# Side-chain recognition between a nanobody and a methyltransferase domain

The target was a bacterial methyltransferase domain-containing protein.

Target sequence: MSERLRGVVDRLGVLPDDRVLEVGCGQGVAATMVCELLTTGTLTAIDRSVKMVEAATRRNAAHVASGKAEFLIASLEDANLGDRRFDLVFAVRVGLFHRDPGRAHALVRPWLAPGARVLSFFDVPV

Starting nanobody, numbered sequentially along the chain: EVQLVESGGGVVQPGRSLRLSCAASGFTISEARMHWVRQAPGKGLEWIGNIKDGGSTAYNPSLKSLVTISRDDSTNTLYLQMNSLRAEDTAIYYCARQVSGFDDYGEDDLFDSWGKGTLVTVSS

Modelled complex:
């Protein structure tokens, strides 16, 4: 298990009722940790890799079955999350957030609830 | 300037109820996610609960049946109703505003503004 991802999740300050968006979920390790902190909240996770989303879905099968989590094949640039509103958005080592944060911010802005936090981690602490 | 001022603390007998107030200025309280947090003597901070901009609430599971958070938008004031008070509820009670926006390093604290707190002492 990545100590990097554990450190990130600890710093998110996930609240029980957060509607969370994870951009670039990989194998769903962080998603598992976030789901364990949620009660009435939810997690939506995207990754452009079909293989990663399939792995993340298997890892989090119970959370998917209960409706707490969903995993979608999408890049941030191409995602259509409709009328979803999020209280917390996070991304770990997603290049768009590093290379062009202004564009990344513009892409997520339509899905932000009032008071939402968007956290990007490129130099991930342990 | 953003200010949060808690009031309504004092000495109360066990079993009684108490309502704390948090007067906000410098921002519109209904547009923020607001929290109550407490610190008992010799202990760390304990999250009590929050109210979102739309009015929905969530609570620390250990306190859920004992507390209610509400907000009066016309007076820009946050409230904490506490029932069936016990000695272990003795603490300084703070209201806090949640930080919002973009944090490219994940270094910001969850709260960007705090009140100075109001002391509640539950004692016979």
């Amino acid at each position: 298990m990545s100590e990097r991802l554990r450190g990130v999740v600890d710093r998110l300050g996930v609240l029980p009722d957060d509607r969370v968006l994870e951009v670039g979920c990989g194998q769903g390790v962080a998603a598992t940790m976030v789901c364990e902190l949620l009660t009435t909240g939810t997690l939506t996770a995207i990754d452009r890799s079909v293989k990663m989303v399939e792995a993340a879905t298997r890892r989090n099968a119970a959370h998917v079955a209960s409706g707490k989590a969903e995993f979608l094949i999408a890049s941030l640039e191409d995602a259509n999350l409709g009328d979803r509103r999020f209280d917390l958005v996070f991304a770990v080592r997603v290049g768009l957030f590093h290379r062009d944060p202004g564009r990344a911010h513009a892409l997520v802005r339509p899905w932000l609830a009032p008071g939402a936090r968007v956290l990007s981690f490129f130099d991930v602490p342990v | 300037e953003v200010q949060l001022v808690e009031s309504g603390g004092g000495v109360v007998q066990p079993g009684r109820s108490l309502r704390l107030s948090c007067a906000a200025s410098g921002f519109t309280i209904s547009e923020a996610r607001m929290h109550w947090v407490r610190q008992a003597p010799g202990k760390g901070l304990e999250w009590i609960g929050n109210i979102k901009d739309g009015g929905s609430t969530a609570y620390n599971p250990s306190l859920k049946s004992l507390v209610t958070i509400s907000r009066d938008d016309s007076t820009n004031t946050l409230y904490l109703q506490m029932n069936s008070l016990r000695a272990e509820d003795t603490a300084i009670y703070y209201c806090a505003r949640q930080v919002s926006g973009f944090d490219d390093y994940g270094e910001d604290d969850l709260f960007d503004s705090w009140g100075k707190g109001t002391l509640v002492t539950v004692s016979s």

All structures and effects described here were computed by a structure prediction model, and binding was never measured.

## The CDR3 loop and the target strand

The first candidate combined Phe102Met, Asp103Phe, Tyr105Ala and Gly106Arg in the binder's CDR3. Phe102 had rested against target His105, Val108, Leu112 and Val118, while the other three had made backbone hydrogen bonds to target Val118, Ser120 or Arg11. Predicted affinity was far lower, and the starting design remained the parent. The model found no reliable binding mode, and the loss could not be assigned to any one mutation.

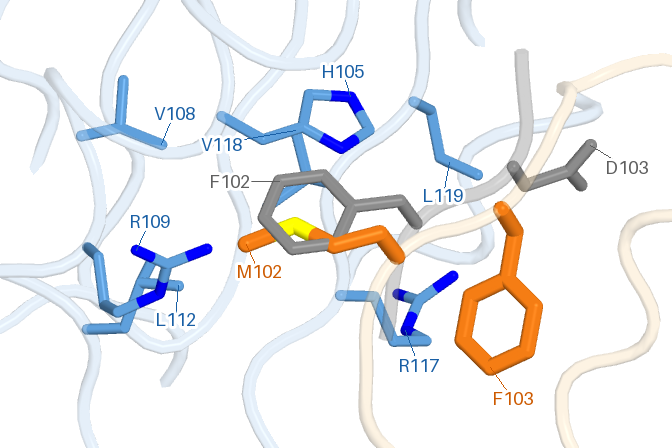
Phe102Met and Asp103Phe near target His105, Val108, Leu112 and Val118, with old side chains gray, new ones orange and target residues blue. Dashes in these pictures mark polar contacts in a single prediction; the text follows the consensus of the predictions, so the two can differ.

Gly106Asn changed only the glycine whose backbone had hydrogen-bonded to target Arg11. This candidate ranked far lower and was set aside. Its placement on the target was uncertain, leaving no contacts to explain the result.

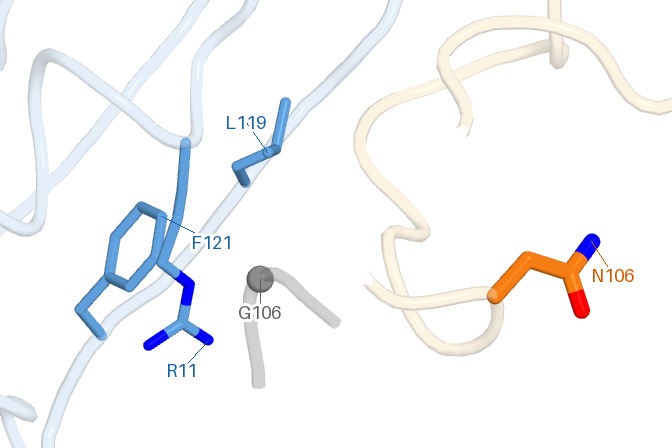
Gly106Asn, overlaid on the parent's pose, near target Arg11, Leu119 and Phe121.

Val99Trp enlarged a CDR3 side chain that had lain against target Arg117. The mutation was expected to enhance affinity, and the candidate became the parent. Trp99 kept that contact and also reached target Leu119, while binder His35 gained contact with target Leu15. Alternate side chains on a strand point the same way, so the broad indole ring probably covered a surface formed by Arg117 and Leu119 that valine was too small to span.

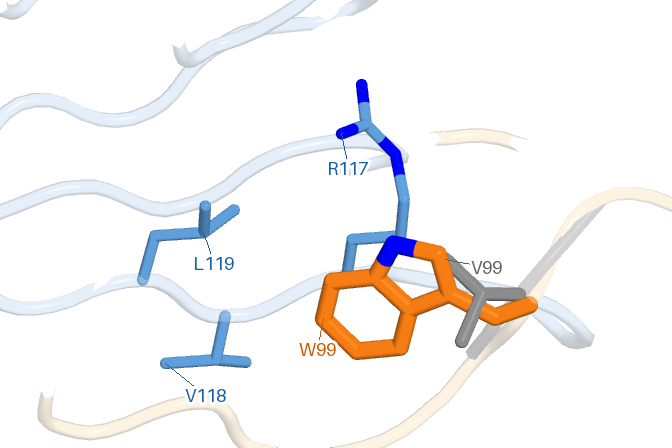
Val99Trp beside target Arg117, Val118 and Leu119.

## The charged surface from target Arg11 to Asp18

Arg33His altered a CDR1 residue that had formed salt bridges with target Asp17 and Asp18 and leaned on Leu15. By the model, the candidate was far less likely to bind, so Arg33 stayed. No dependable complex emerged. Histidine is shorter than arginine and mostly uncharged at neutral pH, which probably made it a poor partner for this acidic loop.

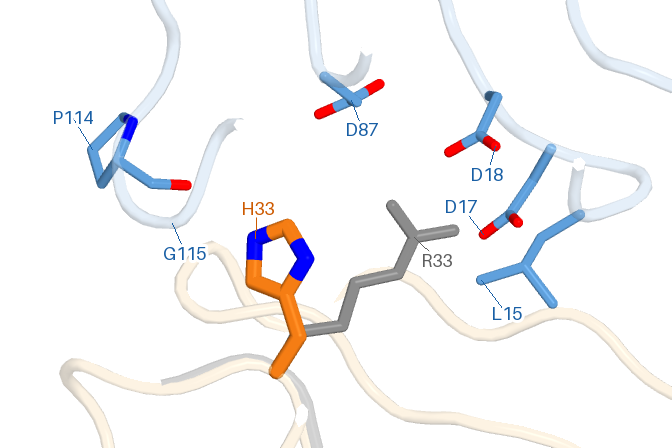
Arg33His, overlaid on the parent's pose, near target Leu15, Asp17 and Asp18.

Gly106Lys returned to the binder glycine whose backbone bonded to target Arg11. Predicted affinity was higher, and the mutation was carried forward. Lys106 only grazed Arg11, and binder Asp104 lost its hydrogen bond to target His105, so the contacts did not explain the gain. The earlier asparagine and arginine had been tried without Trp99, which prevented a clean comparison with lysine.

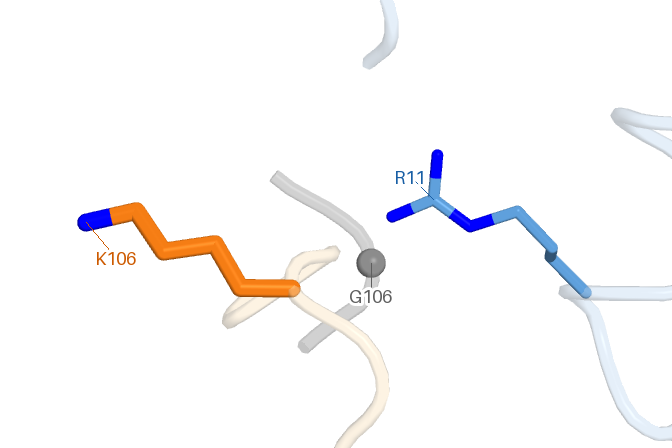
Gly106Lys near target Arg11, with the earlier binder overlaid on the new pose.

The next candidate joined Arg33Ile with Ser100Tyr, Asp103Gly and Tyr105Trp. In the parent, Arg33 had paired with the target's acidic loop, Ser100 had touched target Gly115, Asp103 had bonded to the backbone of target Val118, and Tyr105 had contacted target Arg11 and Phe121. The combination ranked far lower and was dropped. The model could not settle on a pose. Loss of the Arg33 salt bridges was a plausible contributor, given the histidine result, although the other mutations might also have mattered.

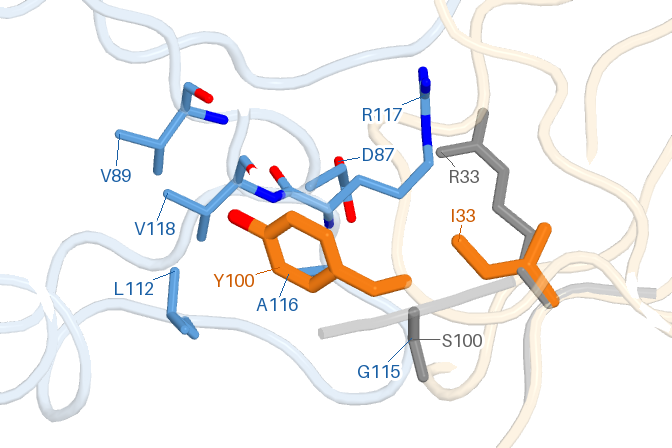
Ser100Tyr and Arg33Ile, overlaid on the parent's pose, near target Asp87, Gly115, Ala116 and Arg117.

## The hydrophobic patches and the strand edge

Phe102Tyr added a hydroxyl to the binder ring that had nestled among target His105, Val108, Arg109, Leu112 and Val118. This was expected to reduce affinity sharply, and the parent was retained. The candidate could not be placed with confidence. The largely nonpolar pocket between helix and strand may have offered the hydroxyl neither room nor a hydrogen bond to repay its removal from water.

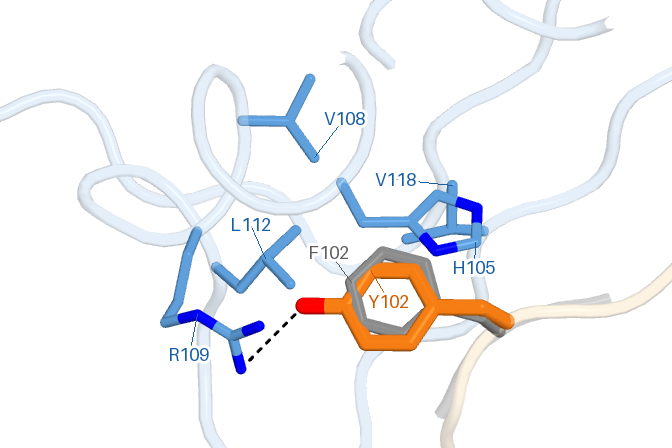
Phe102Tyr among target His105, Val108, Arg109, Leu112 and Val118.

Trp99Val restored the starting residue where the indole had covered target Arg117 and Leu119. Predicted affinity fell steeply, and Trp99 was kept. No convincing pose remained, consistent with the large ring acting as an anchor. Both Asn106 and Lys106 had now fared badly alongside Val99, suggesting that the loop tolerated replacement of Gly106 only with support from the tryptophan.

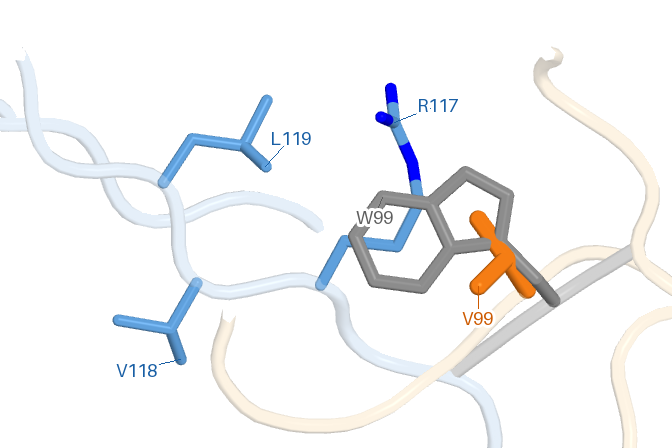
Trp99Val beside target Arg117, Val118 and Leu119.

Trp99Pro, Asp103Ser, Asp104Asn and Glu107Pro were then tried together. Trp99 had packed against the target strand and Asp103 had bonded to its backbone, whereas Asp104 and Glu107 had merely brushed target Leu119 and Arg11, respectively. The model judged this candidate much less likely to bind, and the parent stood. Its binding mode was unresolved. Removing the indole probably contributed, and the prolines, which restrict the backbone and lack an amide hydrogen, may have distorted the loop.

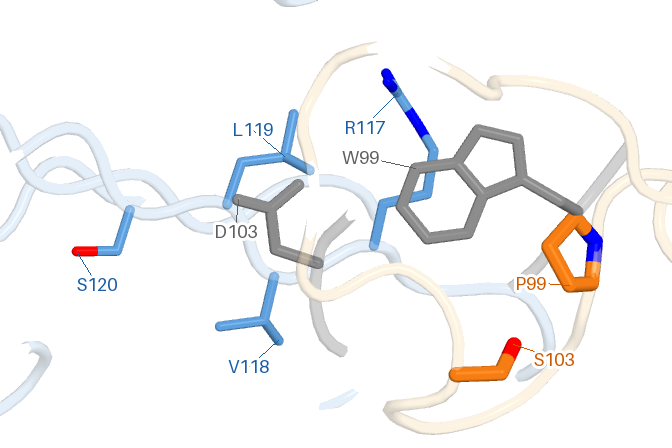
Trp99Pro and Asp103Ser along target Arg117, Val118, Leu119 and Ser120.

Another candidate combined Asp103Ser and Asp104Asn with Ser56His and Tyr105His. Both aspartates had lain by target Leu119, Ser56 in CDR2 had made no lasting contact, and Tyr105 had met target Arg11 and Phe121. It ranked higher and became the parent with all four mutations. Ser103 kept the backbone bond to target Val118 and added one to Ser120, which binder Asn104 and His105 touched only lightly; His56 had no stable partner. Binder Arg33 gained a salt bridge to target Asp87, while Lys52 lost its packing against target Asp17. Fuller strand pairing or the removal of negative charge may have helped, but no mutation could be credited alone.

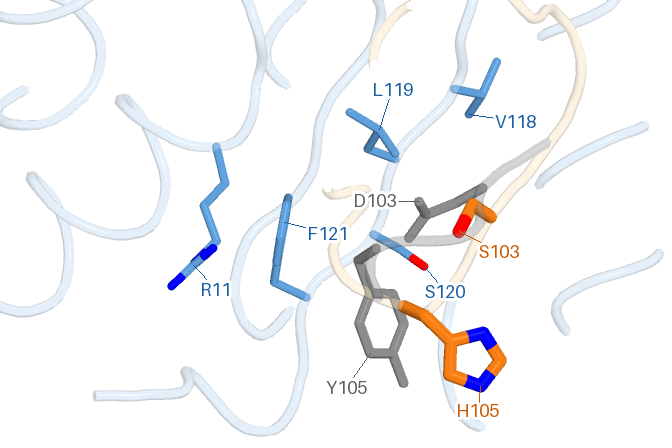
Asp103Ser and Tyr105His near target Arg11, Val118, Ser120 and Phe121.

Phe102Arg replaced the ring seated against target Val108, Leu112 and their neighbors with a charged side chain. A large drop in predicted affinity followed, and Phe102 was retained. The model gave no trustworthy complex. Burying a positive charge among nonpolar groups, close to target Arg109, was probably costly; like tyrosine, arginine brought polarity to a site that seemed to disfavor it.

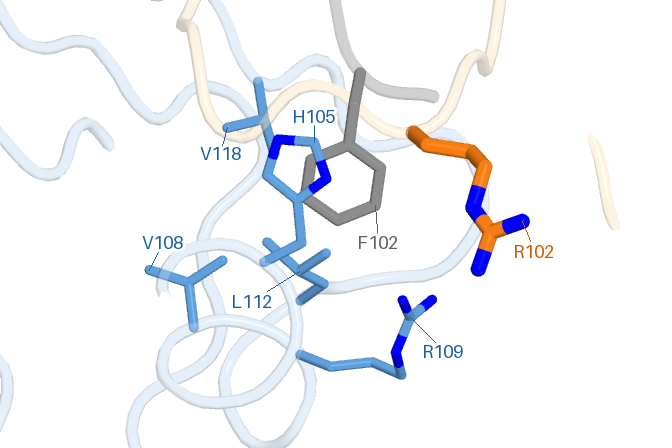
Phe102Arg, overlaid on the parent's pose, among target Val108, Arg109, Leu112 and Val118.

## Salt bridges and backbone contacts around the strand

Lys52Phe came with Ser103Ala, Asn104Ser and Asp108Gly. Lys52 in CDR2 had formed salt bridges with target Asp17 and Asp87, and binder Asp108 with target Arg11. Ser103 had paired with the target strand, and Asn104 had skimmed it. The candidate ranked far below the parent and was discarded. No pose was well defined. The loss of complementary charges offered a likely explanation, though neither charged residue was tested alone.

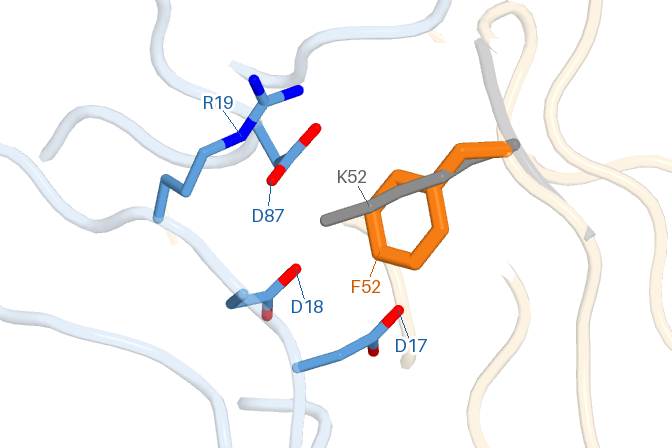
Lys52Phe, overlaid on the parent's pose, near target Asp17, Asp18, Arg19 and Asp87.

His105Gln changed a binder residue that had made only glancing contact with target Ser120. Predicted affinity was essentially unchanged, and the parent kept histidine. Gln105 paired with the backbone of target Ser120, lay against Phe121 and hydrogen-bonded to the backbone of Phe122. These bonds may only have replaced similar ones to water, leaving little net gain.

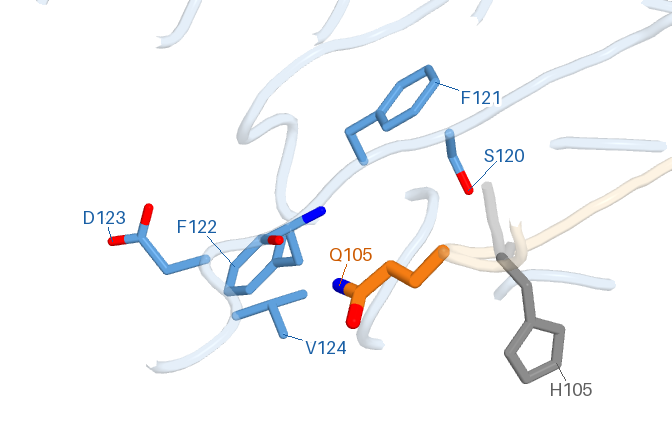
Binder His105Gln beside target Ser120, Phe121 and Phe122.

Gly101Val added a branched side chain where the binder backbone had bonded to target Ala116 and Val118. The candidate ranked lower, so glycine stayed. Val101 preserved those bonds and packed against target Arg117, and binder Gln98 and Ser100 gained hydrogen bonds to the adjacent target loop. However, Trp99 lost contact with target Arg117 and Leu119. Valine apparently displaced a more valuable interaction than those it brought.

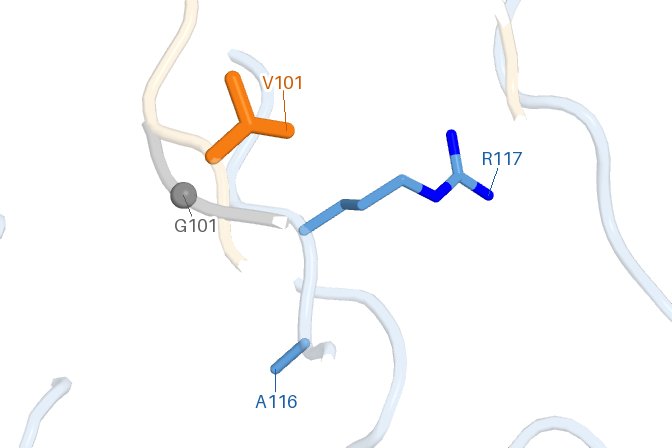
Gly101Val beside target Ala116 and Arg117.

Glu31Leu removed a charge from a CDR1 residue that had scarcely reached target Pro114 and Gly115. By the model, binding was about as likely as before, and the mutation was not adopted. Leu31 made a backbone hydrogen bond with target Gly115, but the side chain seemed to matter little at this edge.

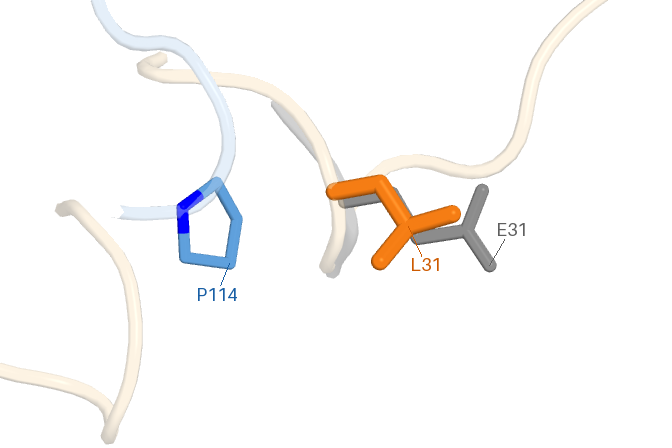
Glu31Leu near target Pro114.

## The interface as a whole

The best design carried Ser56His, Val99Trp, Asp103Ser, Asp104Asn, Tyr105His and Gly106Lys. It ranked far higher than the starting nanobody, and its interface was predicted with confidence.

Its sequence: EVQLVESGGGVVQPGRSLRLSCAASGFTISEARMHWVRQAPGKGLEWIGNIKDGGHTAYNPSLKSLVTISRDDSTNTLYLQMNSLRAEDTAIYYCARQWSGFSNHKEDDLFDSWGKGTLVTVSS

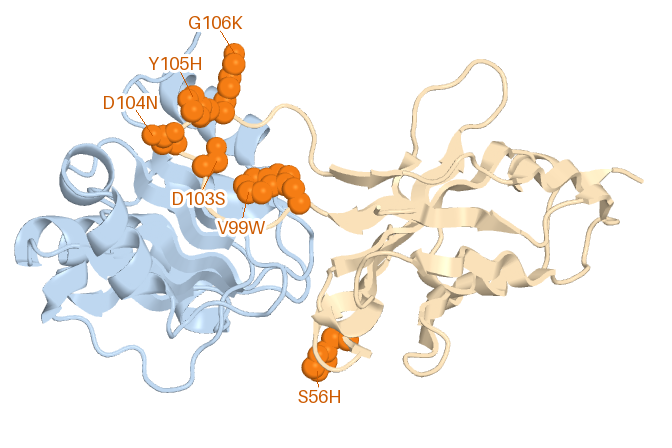
The whole final complex, with the target pale blue, the binder pale orange and side chains that differ from the start as orange spheres.

The predictions favored a CDR3 that paired its backbone with target Ala116, Val118 and Ser120 through Gly101 and Ser103, supported by aromatic side chains. Binder position 99 called for a broad ring across target Arg117 and Leu119, and position 102 for a nonpolar phenyl ring in the pocket by target Val108 and Leu112. Around this core, the model preferred long, positive side chains at binder positions 33 and 52, facing target Asp17, Asp18 and Asp87, with binder Asp108 opposite target Arg11. Of these charges, only Arg33 was tested alone. Lysine at 106 was favored when Trp99 was present, and binder positions 31 and 105 allowed some variation.

The changes to avoid, by the model, were a polar or charged group at 102, a small residue at 99, added bulk at 101 and the loss of arginine at 33.